The target is the small subunit of acetolactate synthase from Eubacteriales, possibly just one domain of it. Its site pairs a helix (L17 to C25) with a strand (E32 to G37), bordered by loops and a neighbouring strand.

Target sequence: MKKFTIDLFVNNRFGVLNRITGLYCKRAYNIESIQAGPTEIPGCTKIEIVSTGDDYMRTQVISQLEKLYDVRKVELLSEMDGE

Starting binder, an 82-residue minibinder: QPKSYLWSGISVNIPLNPKPLAVFIFILKKLDYVFAKGLSTDGIEEEVKKKLKKSGLSEKEKEEMFKIYKKLLKQVEKLQAQ

Modelled complex:
Amino acid sequence: MKKFTIDLFVNNRFGVLNRITGLYCKRAYNIESIQAGPTEIPGCTKIEIVSTGDDYMRTQVISQLEKLYDVRKVELLSEMDGE
Amino acid sequence: QPKSYLWSGISVNIPLNPKPLAVFIFILKKLDYVFAKGLSTDGIEEEVKKKLKKSGLSEKEKEEMFKIYKKLLKQVEKLQAQ
Repeated sequence: MKKFTIDLFVNNRFGVLNRITGLYCKRAYNIESIQAGPTEIPGCTKIEIVSTGDDYMRTQVISQLEKLYDVRKVELLSEMDGE
Repeated sequence: QPKSYLWSGISVNIPLNPKPLAVFIFILKKLDYVFAKGLSTDGIEEEVKKKLKKSGLSEKEKEEMFKIYKKLLKQVEKLQAQ
């Protein structure tokens, strides 16, 4: 089990954060923290989620998030690769 | 005009089990709806207290979730005031 951080770049629309967190809840993925803020791109919001899981869970959550309607991009950050 | 709304500047730590996450999602849905429709936040606190009573959370978990609710509410009120 490792902590990992993902950045989601999403359309800034009603309900997008609810759909993202709903996915985590439905799949029983944990959330340790959520941060959301604007980007330099108009209409685009960055949502950063810290989770704990194995490599399979990490790959699955990224794939599932990428399929959501308002999600433009999902990036895996490596700075949370700790012991 | 449509306003960009999002939980700008929020940072929320959520315990790892499903019950607190479900309560968090309930709170987020209520606040998102009220903000999106331009409605008053009146009455949401009572709904949150009722949800917490039925949640099966410990008293400590209820206190933490209520604090999270208050933080999110302040963000909504700030955005409504522009």

The binder lays its first strand along the target's strand and its first helix against the target's helix. All structures and binding outcomes here are computed predictions, and none comes from an assay.

## Variant 1

The mutations are Y to Q at position 5, I to Y at position 14 and D to R at position 32. Binder Y5 grazes target N12, I14 shares a backbone hydrogen bond with target E32, and D32 rests on target F14. Predicted binding is about the same, so the start remains the running best. Q5 still grazes N12, Y14 loses the backbone bond, and R32 adds target G15 but nears the like-charged target R19. Gains and losses may cancel.

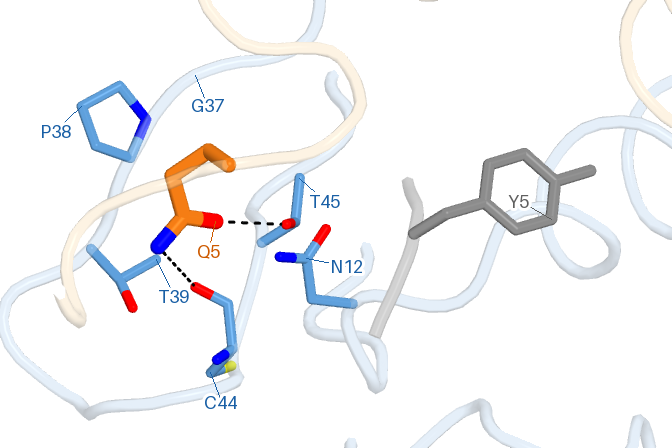
Y to Q at position 5 near target N12 and T45, with the old binder overlaid on the new pose (old side chain gray, new orange, target blue). These views use one predicted model apiece and draw its polar contacts as dashes; a bond that most other predictions lack is treated as absent in the text.

## Variant 2

Binder W7, which lies against target L17, goes from W to L. The modelled interaction is essentially unchanged, and W7 stays. Leucine keeps L17 and adds target V16 and T45, suggesting that a smaller nonpolar side chain can also serve here.

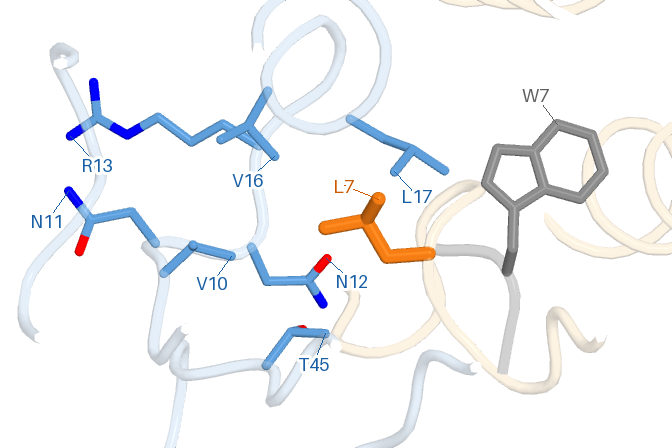
W to L at position 7, beside target V16, L17 and T45.

## Variant 3

This variant combines S to N at position 4, S to V at position 8 and L to M at position 16. Binder S4 touches target N12, S8 skims target A36 to P38, and L16 meets target N30 and E32. It is predicted to bind much more tightly and becomes the running best.

N4 has no steady contact, M16 keeps the same partners, and V8 settles against target G37, P38 and T45. Binder Y5 gains target V16 and L17, including a hydrogen bond to the L17 backbone. Valine plausibly covers the glycine and proline surface better than serine, though no mutation is tested alone.

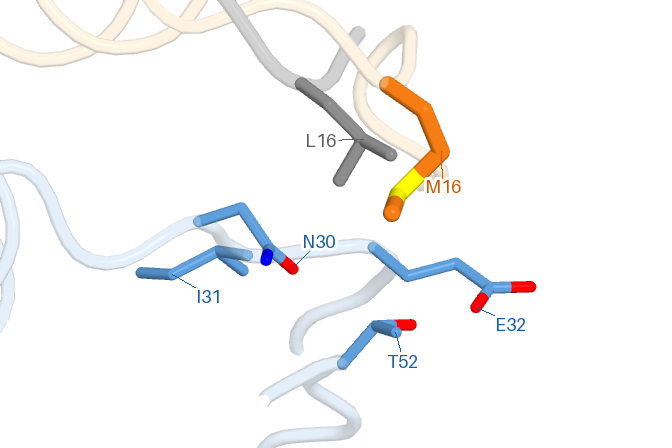
L to M at position 16, near target N30, I31 and E32.

## Variant 4

Next come Y to F at position 5, N to H at position 13 and K to N at position 29. Binder Y5 spans target N12, R13, V16, L17 and T45, while N13 brushes target E32 and S33, and K29 brushes target N18. The result is a far poorer predicted binder. F5 packs widely but loses the bond to L17, H13 hydrogen-bonds to the target E32 backbone, and N29 to N18. Losing the tyrosine hydroxyl may matter, but the three effects cannot be separated.

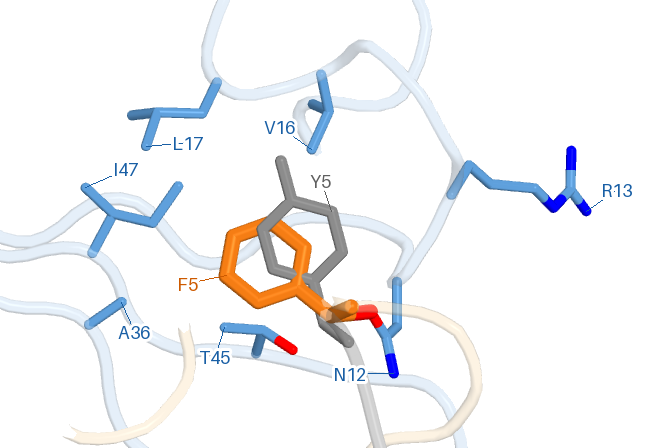
Y to F at position 5, among target N12, V16, L17 and I47.

## Variant 5

The single mutation is A to K at position 36, where the alanine has no steady target contact. Predicted binding is much weaker. K36 reaches target F14, while binder Y5 loses target L17 and binder V8 loses target G37. In this background, lysine may unsettle the binder's nearby N-terminal loop.

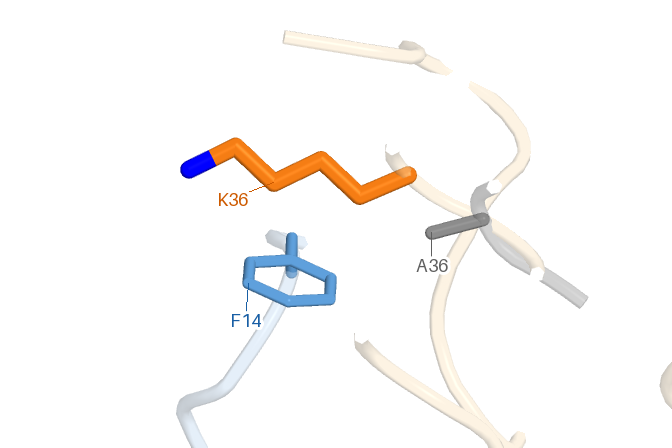
A to K at position 36, next to target F14.

## Variant 6

Here the mutation is L to I at position 21. The leucine nestles among target Y24, C25 and I31. The modelled interaction gets much weaker. Isoleucine keeps C25 and I31 but trades Y24 for target N30. Branching closer to the backbone probably fits this nonpolar pocket less well, and is also less favorable in a helix.

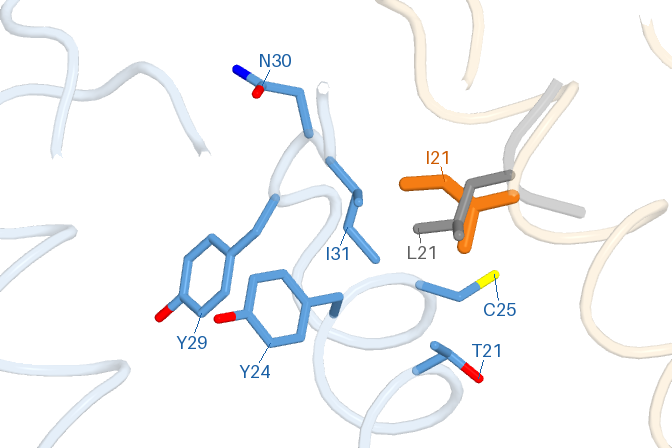
L to I at position 21, among target Y24, C25, N30 and I31.

## Variant 7

Four mutations come together: V to Y at position 8, V to A at position 12, I to V at position 14 and L to I at position 21. Binder V8 covers target G37, P38 and T45, V12 and I14 pair with the target strand, and L21 fills the pocket by target Y24. This is expected to be a much weaker binder, and no reliable pose emerges. I21 is already costly alone, so the others cannot be judged.

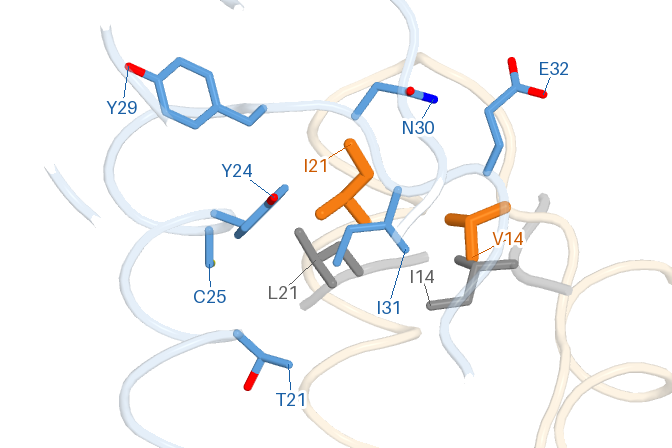
L to I at position 21 and I to V at position 14, near target Y24, C25, I31 and E32.

## Variant 8

The mutation is Y to N at position 5, replacing the ring that lies across target N12, R13, V16, L17 and T45. The variant is predicted to bind far more weakly. N5 only grazes N12 and T45, although binder N4 picks up N12. This version of the loop apparently depends on the ring's broad packing.

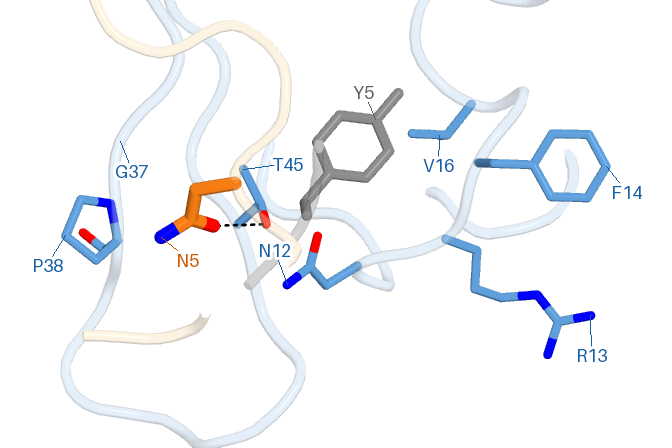
Y to N at position 5, near target N12, V16 and T45.

## Variant 9

The mutations are P to Y at position 2, L to Y at position 21 and L to N at position 28. Binder P2 has no steady contact, L21 sits in the pocket by target Y24, and L28 covers target L17 and N18. Predicted binding is far weaker, with no dependable placement. Tyrosine may overfill the pocket, and asparagine would cover L17 poorly.

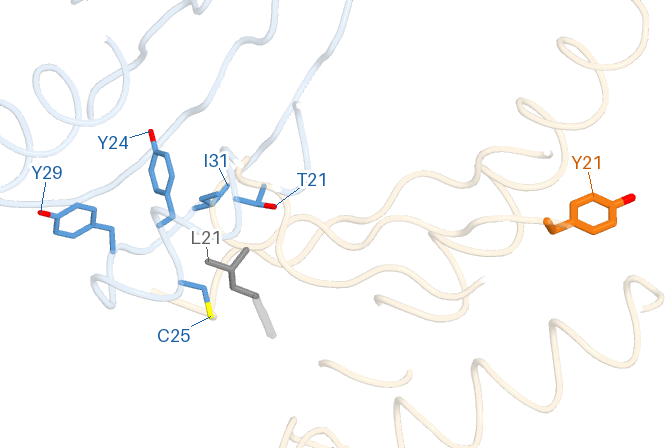
L to Y at position 21, overlaid on the earlier pose near target Y24, C25 and I31.

## Variant 10

This set is Y to W at position 5, I to V at position 10, V to W at position 12 and N to T at position 13. Binder Y5 spans the patch around target V16, I10 and V12 bond through their backbones to target A36 and I34, and N13 skims target E32 and S33. The modelled interaction gets much weaker, and the pose is uncertain. Two bulky tryptophans may crowd the interface.

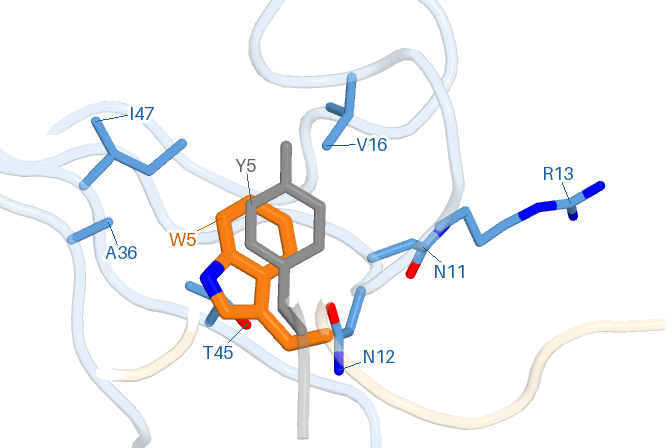
Y to W at position 5, near target N12, V16 and T45.

## Variant 11

The variant carries S to I at position 11, K to L at position 29 and D to N at position 32. Binder S11 touches target Q35, while K29 grazes target N18 and D32 hydrogen-bonds to it. It is a much poorer predicted binder, without a trustworthy pose. Removing polar or charged groups beside polar partners could be responsible, but no contacts are available to confirm this.

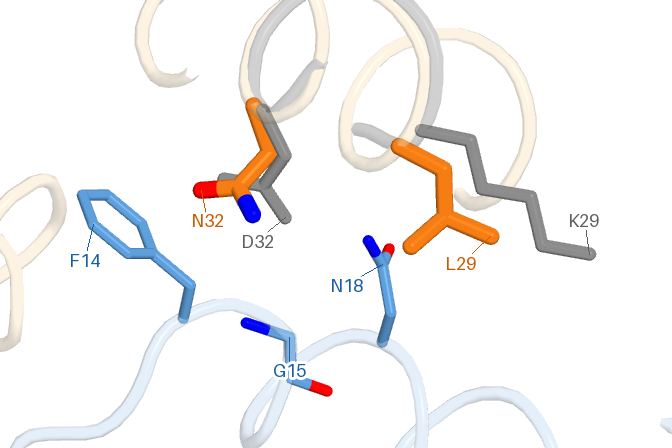
D to N at position 32 and K to L at position 29, overlaid on the earlier pose near target F14, G15 and N18.

## Variant 12

The mutations are L to P at position 6, V to I at position 8, N to H at position 13 and D to E at position 32. Binder L6 has no steady contact, V8 covers target G37, P38 and T45, N13 skims target E32 and S33, and D32 bonds to target N18. Predicted binding is stronger, making this the running best.

Binder P6 and E32 both meet target F14, and that glutamate also hydrogen-bonds to the target G15 backbone. I8 retains G37 and P38, H13 leans on target E32, and binder Y5 loses target L17. Enclosing the F14 ring is a plausible source of the shared gain.

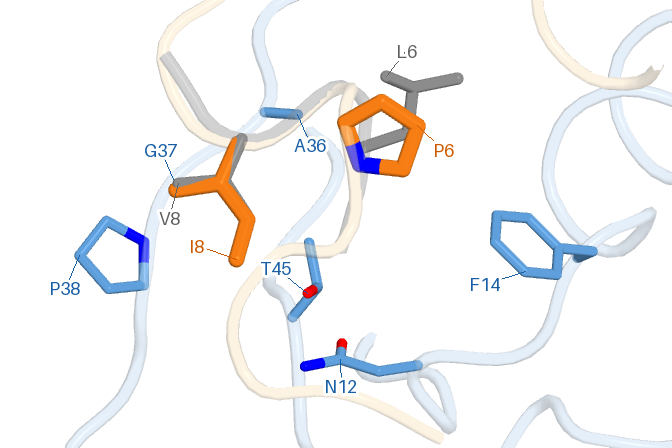
V to I at position 8 and L to P at position 6, near target F14, G37 and P38.

## Variant 13

The mutation is I to L at position 8, which sits over target G37 and P38. The modelled interaction gets weaker. Leucine touches the same residues, so the contacts do not explain the drop. Side chains branched near the backbone may better suit this extended stretch.

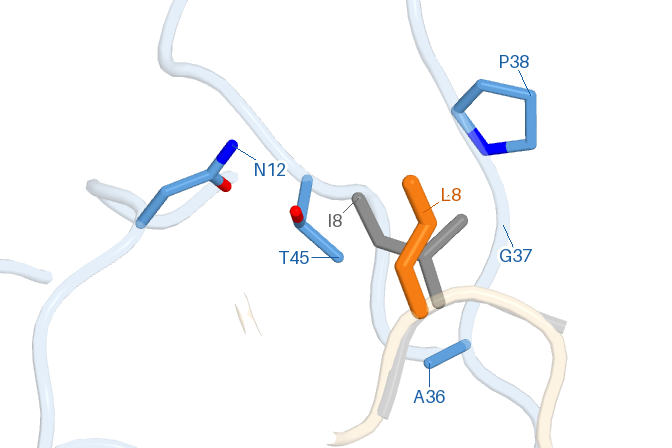
I to L at position 8, over target G37 and P38.

## Variant 14

This variant has I to T at position 14, where the isoleucine's backbone bonds to target E32. It is predicted to bind more tightly and takes over as the running best. T14 only brushes target I31 and E32, but binder M16 gains a backbone hydrogen bond with I31, and binder P18 reaches target A28. Binder S11 loses target Q35. The smaller residue seems to help indirectly, by letting the following loop settle.

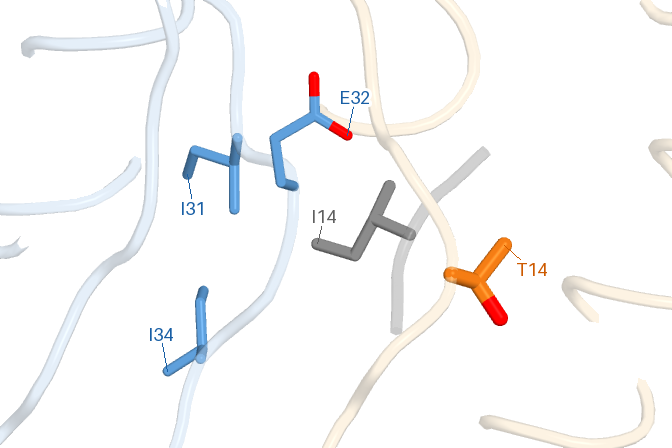
I to T at position 14, beside target I31, E32 and I34.

## Variant 15

Y to N at position 5 is tried on the new background, where the ring touches target N12, R13, V16 and T45. The result is a poorer predicted binder. N5 hydrogen-bonds to N12, but the binder's helix loses bonds to target G15 and N18, and binder F35 leaves target F14. The new bond apparently cannot offset these losses and the missing ring.

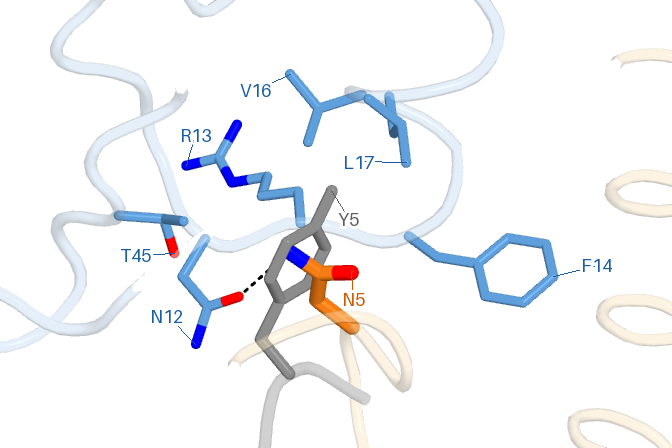
Y to N at position 5, near target N12, R13, V16 and T45.

## Variant 16

Y to N at position 5 now comes with A to K at position 36 and K to E at position 67. Binder Y5 covers the patch around target N12, A36 touches target F14, and K67 has no steady contact. This is expected to be a stronger binder, and all three mutations enter the running best.

N5 hydrogen-bonds to target N12 and T45, K36 lies against F14, and binder N4 gains a backbone bond with F14. E67 stays off the interface. Since N5 alone weakens predicted binding on this background, the gain requires K36, E67 or both. Perhaps lysine, unfavorable earlier, fits once the loop has changed.

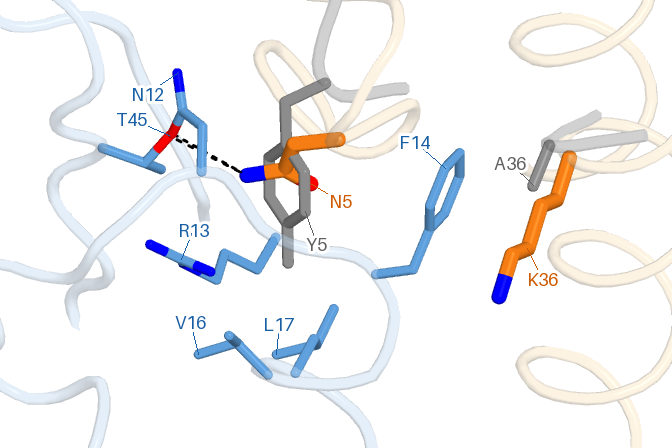
Y to N at position 5 and A to K at position 36, near target N12, F14 and T45.

## Variant 17

The mutations are I to Q at position 8, H to N at position 13, A to K at position 22 and E to D at position 32. Binder I8 covers target G37, P38 and T45, H13 meets target S33, A22 grazes target C25, and E32 contacts target F14 and G15. Predicted binding is much weaker.

Q8 hydrogen-bonds to T45, K22 reaches C25, and N13 only skims the target strand. D32 keeps G15 but loses F14, while binder N4 and N5 lose their bonds to F14 and T45. A loosened hold around F14 is one likely cause.

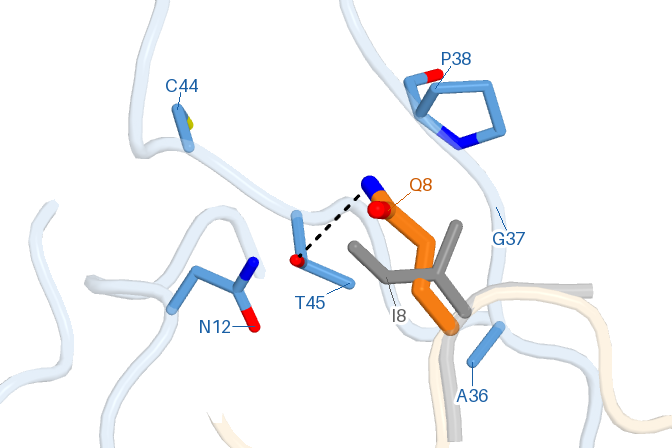
I to Q at position 8, near target G37, P38 and T45.

## Variant 18

This variant combines I to L at position 10, V to F at position 12 and A to H at position 22. Binder I10 and V12 pair with target A36 and I34, V12 also packs against I34, and A22 grazes target C25. The modelled interaction gets far weaker. The backbone bonds survive and H22 meets C25, but F12 loses the I34 packing and binder P15 leaves target E32. The strand may need its compact, branched side chains.

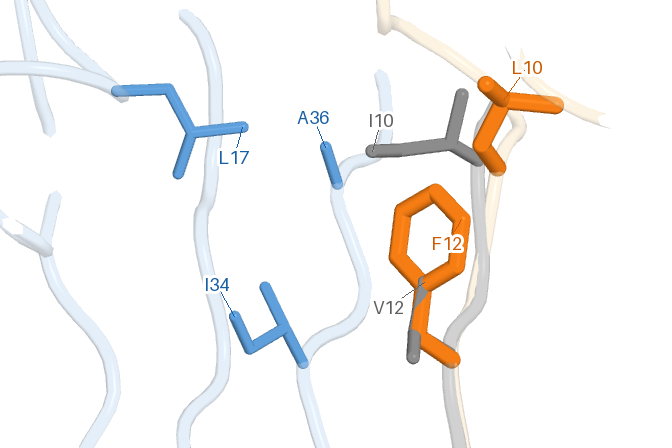
I to L at position 10 and V to F at position 12, beside target L17, I34 and A36.

## Variant 19

The mutations are N to G at position 4, H to Q at position 13 and K to G at position 29. Binder N4 bonds through its backbone to target F14, H13 touches target S33, and K29 brushes target N18. The variant is predicted to bind much more weakly, and its placement is unresolved. Glycine may loosen both the loop and the helix.

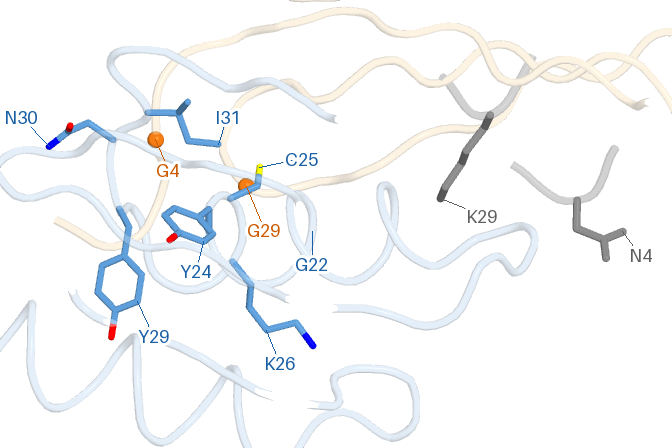
N to G at position 4 and K to G at position 29, overlaid on the earlier pose, with target Y24, C25 and I31 drawn.

## What this target wants

Variant 16 is the best overall, a far better predicted binder than the start, with a confidently modelled interface.

Final sequence: QPKNNPWIGISVHTPMNPKPLAVFIFILKKLEYVFKKGLSTDGIEEEVKKKLKKSGLSEKEKEEMFEIYKKLLKQVEKLQAQ

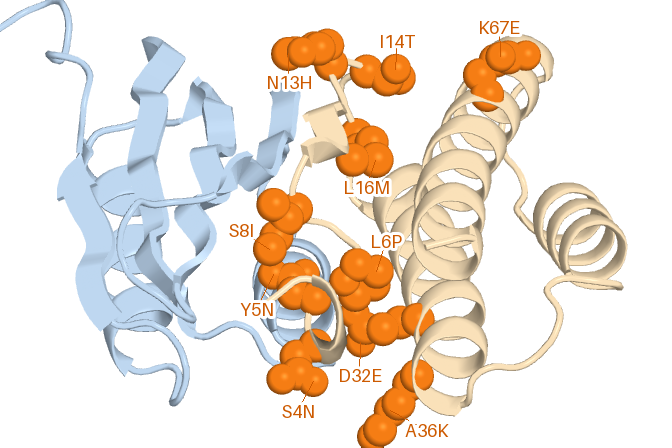
The final complex, with the target pale blue, the binder pale orange and side chains that differ from the start as orange spheres.

The predictions favor backbone pairing of binder G9, I10, V12 and M16 with target A36, I34 and I31. Side chains branched near the backbone suit binder positions 8, 10 and 12, with isoleucine over target G37 and P38. At binder position 14, threonine is preferred to isoleucine.

The target's helix favors nonpolar cover from binder W7, L21, F24, I25 and L28, notably leucine at 21 against target Y24, C25 and I31. Target F14 is best surrounded by binder P6, E32, F35 and K36. Binder position 5 favors tyrosine, unless asparagine arrives with K36 and E67.

The predictions argue against isoleucine at binder position 21 and leucine at 8. Less certainly, because they appear only in combinations, they disfavor aromatics at 8, 12 or 21 and glycine at 4 or 29. Added contacts alone do not guarantee stronger predicted binding, and a mutation's value can depend on the rest of the binder.